# Fitting a minibinder to UPF0311 protein A2W34_03025

How does a helix grip a surface where prolines and aromatic rings lie among charged side chains and exposed backbone? It must cover the greasy parts without leaving buried polar groups unpaired. That is the problem facing a 64-residue minibinder against UPF0311 protein A2W34_03025, from unclassified Chloroflexota.

Target sequence: MDEPRFEPLFDMKVELEPPQMIGQTPQGNRQIFYVRSGTFEGPRMKGEVLPGGGDWFLLRPDNVGELDVRGTLKTHDDALIYATYRGIFSASQEAWEKIYRGDPVDRDQYYFYTAPMFQTSAPAYLWLNRILAVGIGSPVPGGVSYQVFALA

Starting binder: SERRRRYAKLSPEERERQLQMYGAYLQNEIQNAVVAAGGDPNDPSVQRVAAEAARKFEEVKREL

Here is the predicted structure of the unmutated complex.
């Protein structure tokens, strides 16, 4: 039986604007986080996260957050890469308040994983169109960070 | 405090954004309480949530 193997793709840190709190809707508590800036760096690629993307985040009544992210990565050699991901960010109500407050939260107090997908026409990065990836997320003051791995 | 140490590592702009992040969270909590009270902002449950939110916000603001 083959076992899945993952290789580091990049680490990413994203600074977010304060959320636009749509608030309690029939679908859940809707919050929209626009990207202010960000950086990424890994063995094969590095660059910045451009502004204009965002997370159309939904916090469910059971304290599970659903990420719906779209954004643009710009590599150090000026390639543009469209990145999208869904994810699950689950935490207790107490842990959520700590996160929004910018307090430290131990990794065992939340579950934060994503499934990024990439699209690009840049010749040096065409291989990104043909991979699956996973992200390990962490809240940080003013934003989020990710360790991203490619299924190999 | 641990929070004060983390805040000391942030730029002034980063600290302001974090305060705005928490402020937005607290305002959302007040609005959720209003919805739960049938839209009545003067309901005693809403007033308790708002008073606690104000206290929490000032605590974080003092640490910045």
């Amino acid at each position: 039986m083959d076992e899945p193997r993952f290789e580091p793709l990049f680490d990413m840190k994203v600074e977010l604007e304060p959320p636009q709190m749509i608030g309690q809707t029939p679908q859940g508590n809707r919050q929209i986080f626009y990207v202010r800036s960000g950086t990424f760096e890994g063995p094969r690629m590095k660059g910045e996260v451009l502004p204009g993307g965002g997370d159309w985040f939904l916090l469910r009544p059971d304290n599970v957050g659903e990420l719906d992210v779209r954004g643009t990565l710009k590599t150090h050699d000026d390639a543009l890469i469209y990145a999208t991901y869904r994810g699950i960010f689950s935490a207790s109500q107490e842990a959520w308040e700590k996160i929004y407050r910018g307090d430290p939260v131990d990794r065992d107090q939340y579950y934060f994983y994503t499934a990024p997908m990439f699209q690009t026409s840049a010749p040096a990065y065409l291989w990104l169109n043909r991979i699956l990836a996973v992200g390990i997320g962490s809240p940080v003051p003013g934003g989020v960070s990710y360790q991203v791995f490619a299924l190999a | 405090s641990e929070r004060r140490r983390r805040y000391a590592k942030l730029s002034p702009e980063e600290r302001e954004r974090q305060l705005q992040m928490y402020g937005a969270y607290l305002q959302n909590e007040i609005q959720n309480a209003v919805v739960a009270a049938g839209g009545d902002p003067n309901d005693p449950s809403v007033q308790r949530v708002a008073a606690e939110a104000a206290r929490k916000f000032e605590e974080v603001k003092r640490e910045l």

Every verdict on binding here comes from assessing a predicted interface, so both structures and outcomes are computed, not measured. Each mutant is built on the incumbent, the best design so far, and compared with it. Target residues are marked as such; all others are the binder's.

## 1. Positions 6, 7, 21 and 25

In helix 1, Arg6 and Tyr7 hydrogen-bond to target backbone. In helix 2, Met21 rests on target Pro18, Pro19 and Gly142, and Tyr25 on target Glu97 and Tyr100. What follows from p.Arg6Gln, p.Tyr7Asp, p.Met21Tyr and p.Tyr25Asp?

Predicted affinity falls sharply. The binder sits differently, and none of the four keeps a steady contact. Placing aspartate near target Glu97 is one plausible cause.

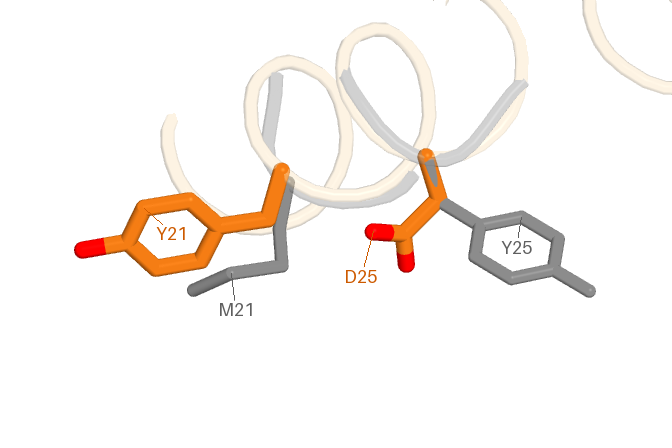
The changes p.Met21Tyr and p.Tyr25Asp, with the old binder overlaid on the new pose, old side chains gray and new ones orange; target residues, otherwise blue, are too distant to appear. The close-ups each come from a single predicted structure, whose polar contacts are dashed; the text goes by what most predictions agree on, which may be fewer bonds.

## 2. Positions 6 and 14

Arg6 bonds to the backbone of target Gly102, while Glu14 in helix 2 faces the likewise negative target Glu15. How do p.Arg6Tyr and p.Glu14Lys fare?

This mutant ranks higher and becomes the incumbent. Tyr6 loses the bond but still lies against target Pro104 and Pro141. Lys14 forms a salt bridge with target Glu15, probably helping by turning repulsion into attraction.

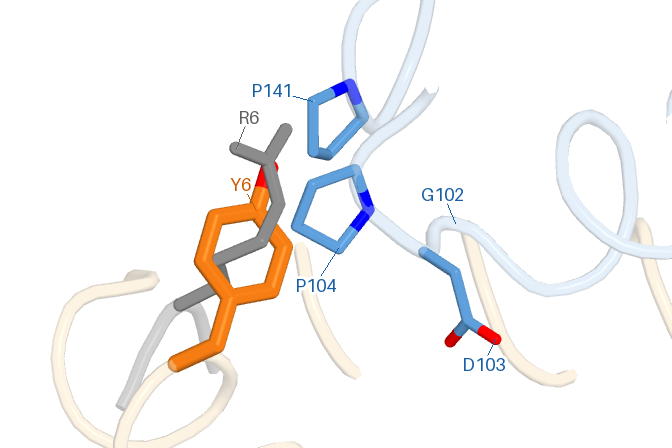
The change p.Arg6Tyr beside target Gly102, Asp103, Pro104 and Pro141.

## 3. Positions 6 and 24

Tyr6 touches those two prolines, and Ala24 touches target Pro19 and Met21. What do p.Tyr6Arg and p.Ala24Ser do?

The ranking hardly moves, so the incumbent stays. Arg6 retains target Pro104, and Ser24 keeps both neighbours, suggesting some latitude at each position.

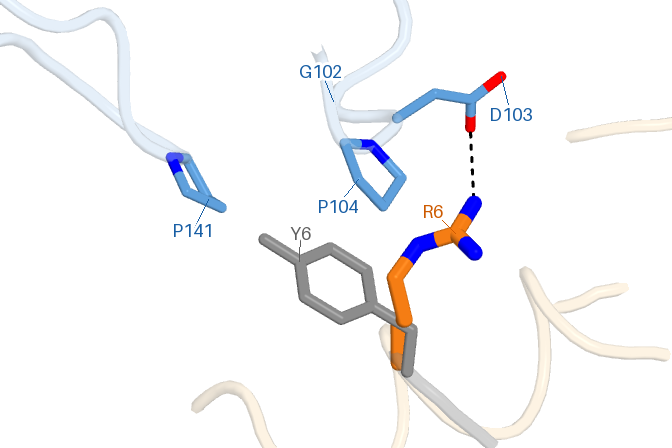
The change p.Tyr6Arg near target Asp103, Pro104 and Pro141.

## 4. Positions 14, 22, 32 and 56

Lys14 pairs with target Glu15 and Asn32 with target Asn29, while Tyr22 and helix 3's Lys56 both engage target Glu97. What about p.Lys14Arg, p.Tyr22Ala, p.Asn32Ser and p.Lys56Met?

The mutant ranks far lower. Its placement is too uncertain for contacts to be read, but removing two partners of target Glu97 is a reasonable suspect.

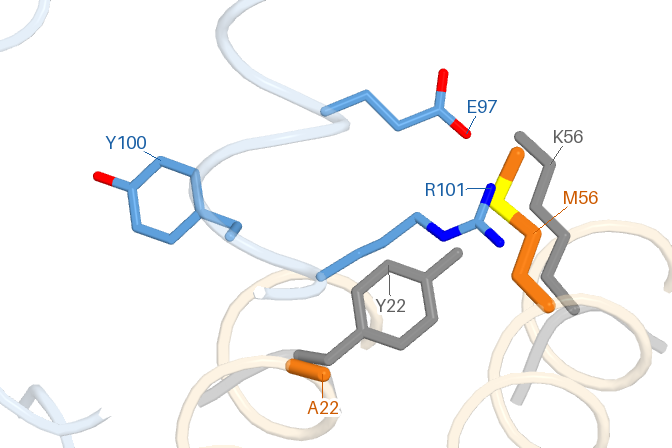
The changes p.Tyr22Ala and p.Lys56Met with target Glu97, Tyr100 and Arg101.

## 5. Positions 6, 25 and 29

Tyr6 lies on target Pro104 and Pro141, Tyr25 covers target Glu97 and Tyr100, and Glu29 grazes target Gln93. Where do p.Tyr6Arg, p.Tyr25Phe and p.Glu29Gln lead?

Predicted affinity rises, and all three carry forward. Arg6 forms a salt bridge with target Asp103, Phe25 additionally reaches target Trp96, and Gln29 stays peripheral. Better ring packing or less negative charge near this acidic patch could contribute.

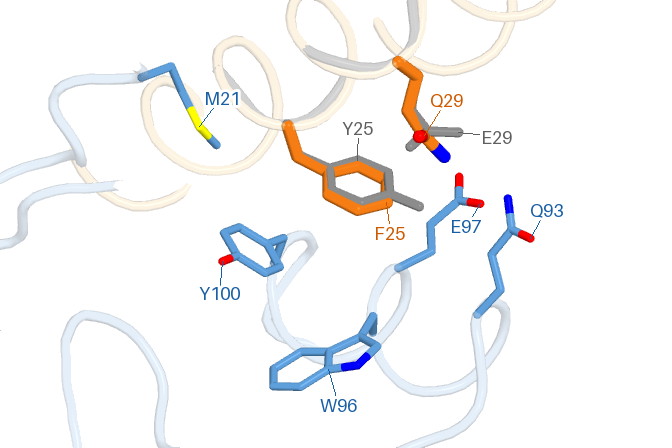
The changes p.Tyr25Phe and p.Glu29Gln by target Gln93, Trp96, Glu97 and Tyr100.

## 6. Positions 7, 21, 42 and 60

Tyr7 and Val60 contact target Arg101, Met21 touches target Leu16, Pro18, Pro19 and Gly142, and loop residue Asn42 has no steady partner. What comes of p.Tyr7Phe, p.Met21Trp, p.Asn42Asp and p.Val60Phe?

The mutant is predicted to bind better and takes over. Trp21 keeps methionine's neighbours and adds target Glu17, Phe33 and Tyr100. Phe60 leans on target Arg101, Phe7 loses a backbone bond, and Asp42 remains free. The broad indole may outweigh the losses, which include Lys14's salt bridge, though its effect is not isolated.

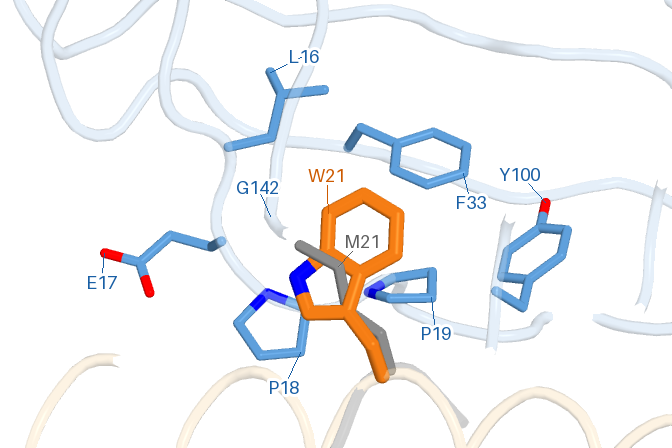
The change p.Met21Trp among target Pro18, Pro19, Phe33 and Tyr100.

## 7. Positions 17, 20 and 31

Along helix 2, Arg17 pairs with target Glu15, Gln20 rests on target Pro18, and Gln31 skims target Met21 and Gly23. How will p.Arg17Trp, p.Gln20Asn and p.Gln31Leu rank?

They rank lower. Trp17 spreads over the target's proline loop and Leu31 meets target Gln24, but Asn20 disengages. Losing arginine's salt bridge may matter, yet Lys14 regains one, so the contacts give no clear explanation.

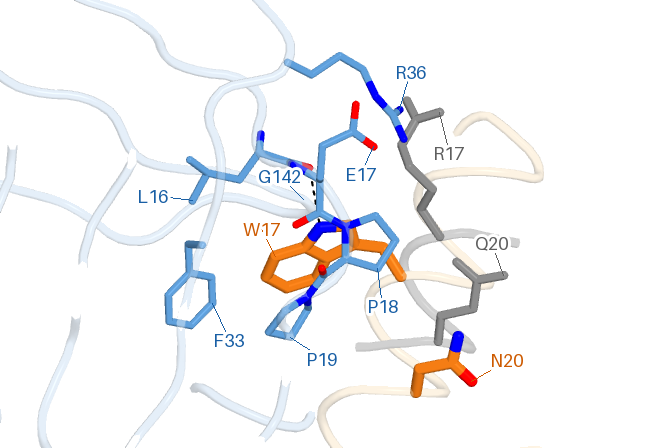
The changes p.Arg17Trp and p.Gln20Asn near target Leu16, Glu17, Pro18 and Arg36.

## 8. Positions 21, 26, 28 and 32

Trp21 spans the target's proline loop and nearby rings, Leu26 brushes target Glu97, and Asn28 and Asn32 hydrogen-bond to target Asn29. What happens with p.Trp21Met, p.Leu26Asn, p.Asn28Val and p.Asn32Gln?

Predicted affinity falls. Met21 holds only target Phe33 and Tyr100, Asn26 finds no steady partner, and both bonds to target Asn29 vanish. Thinner packing and lost polar pairing probably share the cost.

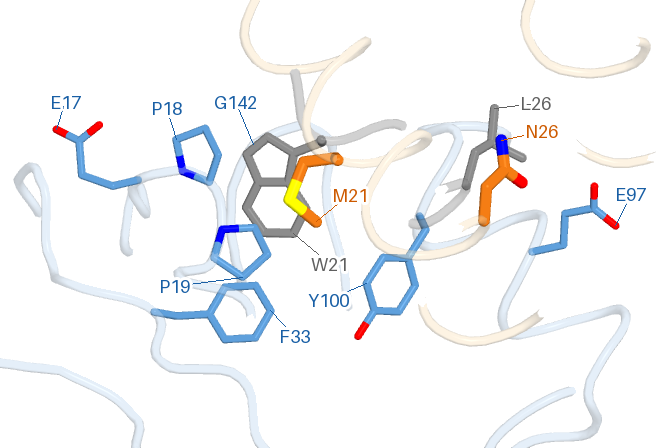
The changes p.Trp21Met and p.Leu26Asn with target Pro19, Phe33, Glu97 and Tyr100.

## 9. Positions 21 and 24

Trp21 covers that largely nonpolar patch, with Ala24 a turn away on target Pro19 and Met21. What of p.Trp21Asp with p.Ala24Tyr?

This mutant is predicted to bind far worse. Tyr24 adds target Pro18, but Asp21 makes only glancing contacts. A short carboxylate, costly to strip of water, seems a poor substitute for the indole.

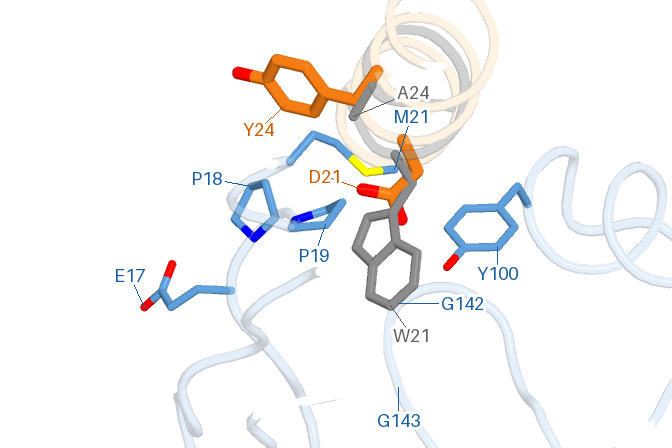
The changes p.Trp21Asp and p.Ala24Tyr beside target Pro18, Pro19, Met21 and Tyr100.

## 10. Positions 31 and 32

Gln31 lies at the fringe near target Gly23, and Asn32 bonds to target Asn29. What is the effect of p.Gln31Ser and p.Asn32Met?

Predicted affinity is about level, and the incumbent remains. Ser31 stays marginal, while Met32 trades the bond for packing against target Gln24. That bond appears replaceable.

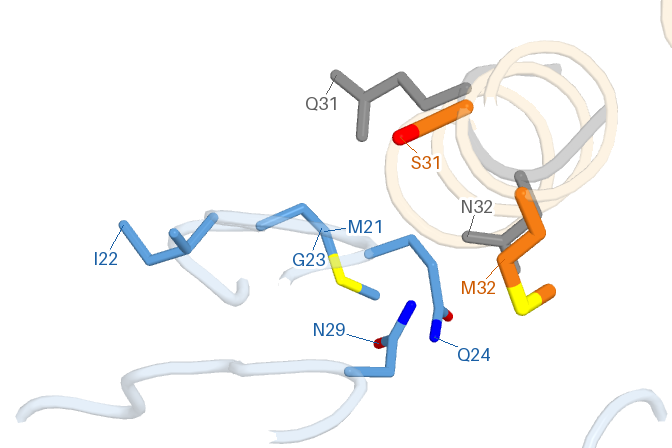
The changes p.Asn32Met and p.Gln31Ser by target Gly23, Gln24 and Asn29.

## 11. Positions 18 and 25

Gln18 hydrogen-bonds to the backbone of target Tyr100 and Arg101, and Phe25 sits on target Glu97 and Tyr100. How do p.Gln18Asp and p.Phe25Met compare?

The pair ranks lower. Met25 keeps both neighbours, but Asp18 scarcely reaches the target, and Arg6 and Arg17 lose their salt bridges. A carboxylate probably sits badly near backbone carbonyls; the missing ring may also count.

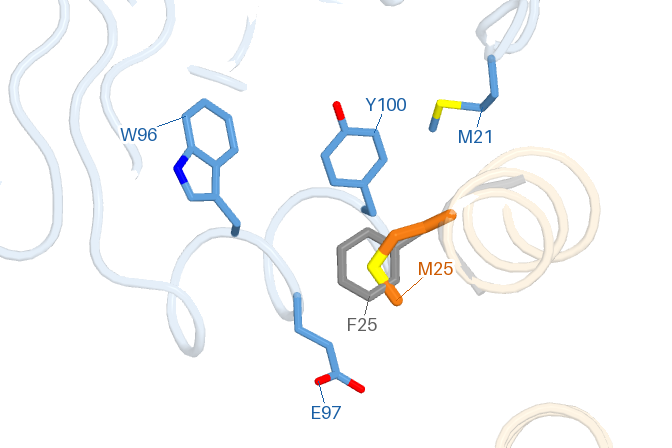
The change p.Phe25Met near target Trp96, Glu97 and Tyr100.

## 12. Positions 18, 22 and 28

Gln18 bonds to target backbone, Tyr22 to target Glu97, and Asn28 to target Asn29. What do p.Gln18Ser, p.Tyr22Phe and p.Asn28Ser bring?

Predicted affinity falls steeply. Phe22 still touches target Arg101 and Ser28 target Met21, but all three positions lose their hydrogen bonds. The combined loss is the likely reason.

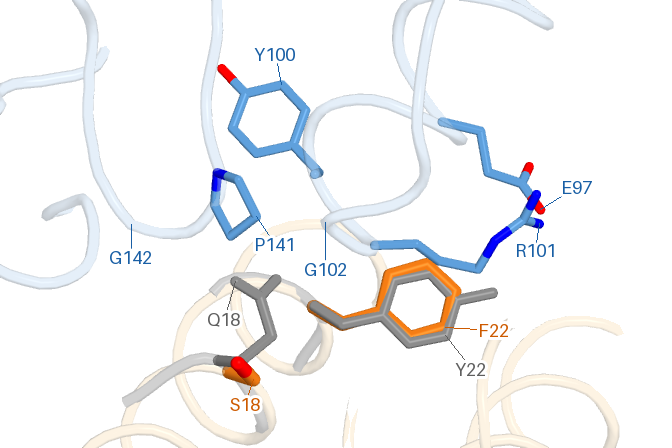
The changes p.Tyr22Phe and p.Gln18Ser with target Glu97, Tyr100 and Arg101.

## 13. Positions 21 and 28

Trp21 reaches from target Leu16 across to target Tyr100, and Asn28 contacts target Met21 and Asn29. Where do p.Trp21Met and p.Asn28Gln land?

The mutant ranks below the incumbent. Gln28 preserves the hydrogen bond, whereas Met21 covers only target Pro19, Phe33 and Tyr100. This strengthens the case for tryptophan without proving it.

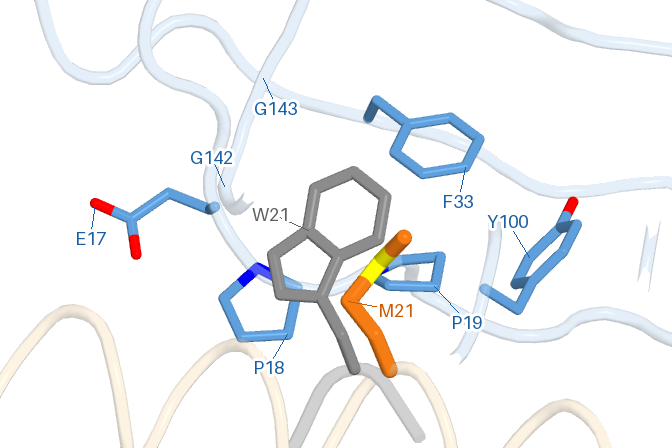
The change p.Trp21Met among target Pro18, Pro19, Phe33 and Tyr100.

## 14. Positions 6, 25, 31 and 32

Arg6 holds target Gly102 through Pro104, Phe25 covers target Glu97 and Tyr100, Gln31 grazes target Gly23, and Asn32 bonds to target Asn29. What follows p.Arg6Thr, p.Phe25Asn, p.Gln31Leu and p.Asn32Thr?

Binding is predicted to be much worse. Thr6 and Leu31 lack steady contacts, Thr32 is marginal, and Asn25 keeps only target Tyr100. Since positions 31 and 32 tolerate other changes, shrinking 6 and 25 seems the likelier cause.

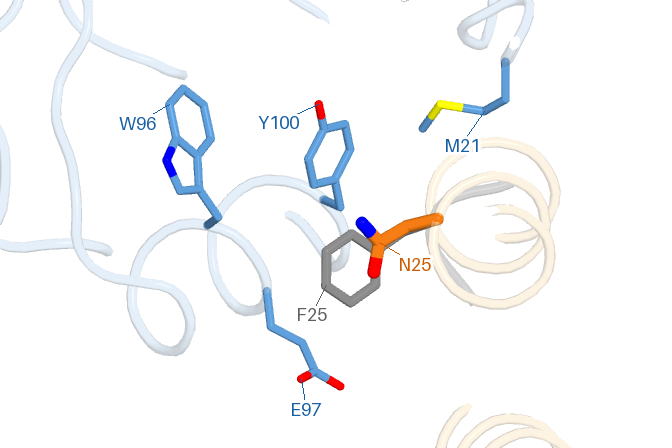
The change p.Phe25Asn beside target Trp96, Glu97 and Tyr100.

## 15. Positions 6 and 18

Arg6 and Gln18 both hydrogen-bond to target backbone, and Arg6 also pairs with target Asp103. What about p.Arg6Tyr with p.Gln18Asn?

The mutant ranks about equal and is not kept. Both new residues merely brush the target. New contacts may compensate, including a backbone bond between Tyr22 and target Tyr100 and a salt bridge between Glu63 and target Arg101.

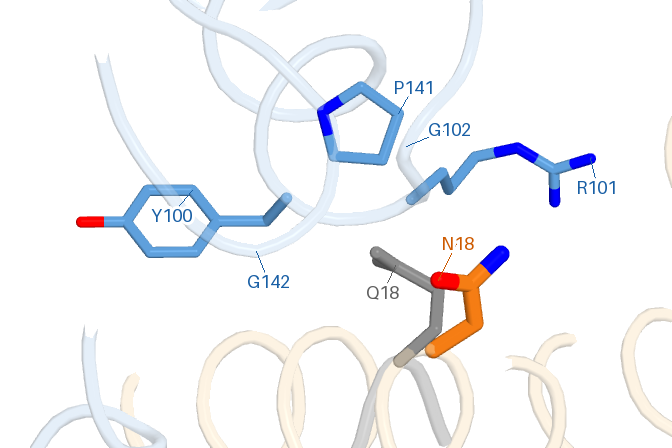
The change p.Gln18Asn near target Tyr100, Arg101 and Pro141.

## 16. Positions 7, 14, 22 and 25

Phe7 skims target Arg101 and Lys14 target Glu15, while Tyr22 bonds to target Glu97 and Phe25 rests against it. How do p.Phe7Met, p.Lys14Arg, p.Tyr22Trp and p.Phe25Tyr perform?

Predicted affinity drops. Met7 and Tyr25 keep the same neighbours and Arg14 bonds to the backbone of target Pro141, but Trp22 packs without tyrosine's hydrogen bond. That loss may contribute.

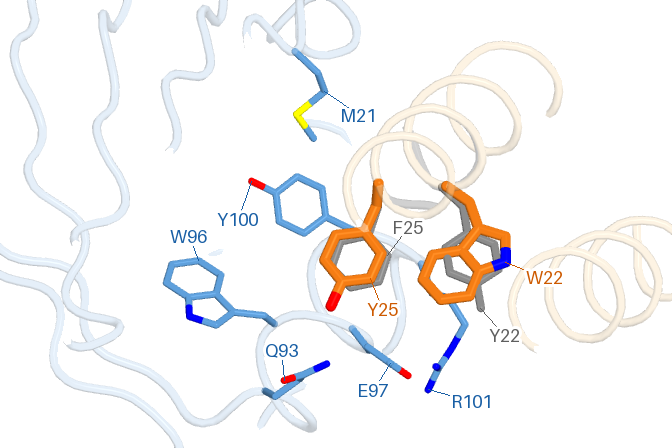
The changes p.Phe25Tyr and p.Tyr22Trp by target Trp96, Glu97, Tyr100 and Arg101.

## What does this target want?

Mutant 6 is the best design, ranking far above the start with a confidently predicted interface. It carries p.Tyr7Phe, p.Glu14Lys, p.Met21Trp, p.Tyr25Phe, p.Glu29Gln, p.Asn42Asp and p.Val60Phe.

Final binder: SERRRRFAKLSPEKRERQLQWYGAFLQNQIQNAVVAAGGDPDDPSVQRVAAEAARKFEEFKREL

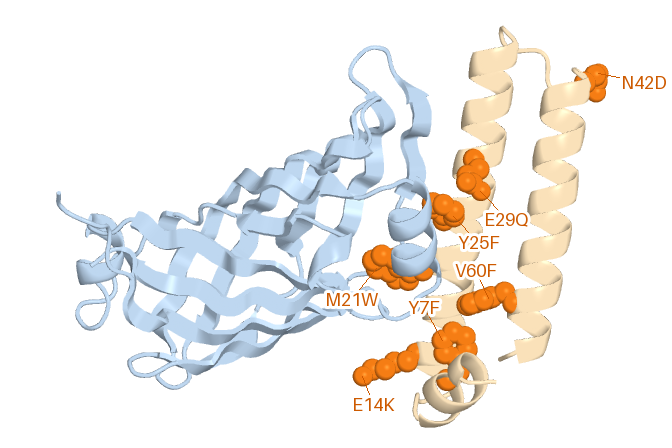
The whole final complex, with the target pale blue, the binder pale orange and side chains that differ from the start as orange spheres.

The predictions favor an interface carried by helix 2: tryptophan at 21 across the target's prolines and rings, phenylalanine at 25 against target Tyr100, and tyrosine at 22 joining Lys56 at target Glu97. Around these they favor a neutral amide at 18, asparagine at 28 for target Asn29, positive charge at 14 and 17 near target Glu15, and arginine or tyrosine at 6. Positions 31 and 32 look more permissive.

Because the changes come in groups, these preferences remain inferences. The predictions argue against short polar or acidic residues at 21 and 25, acid at 18, and stripping several hydrogen bonds at once.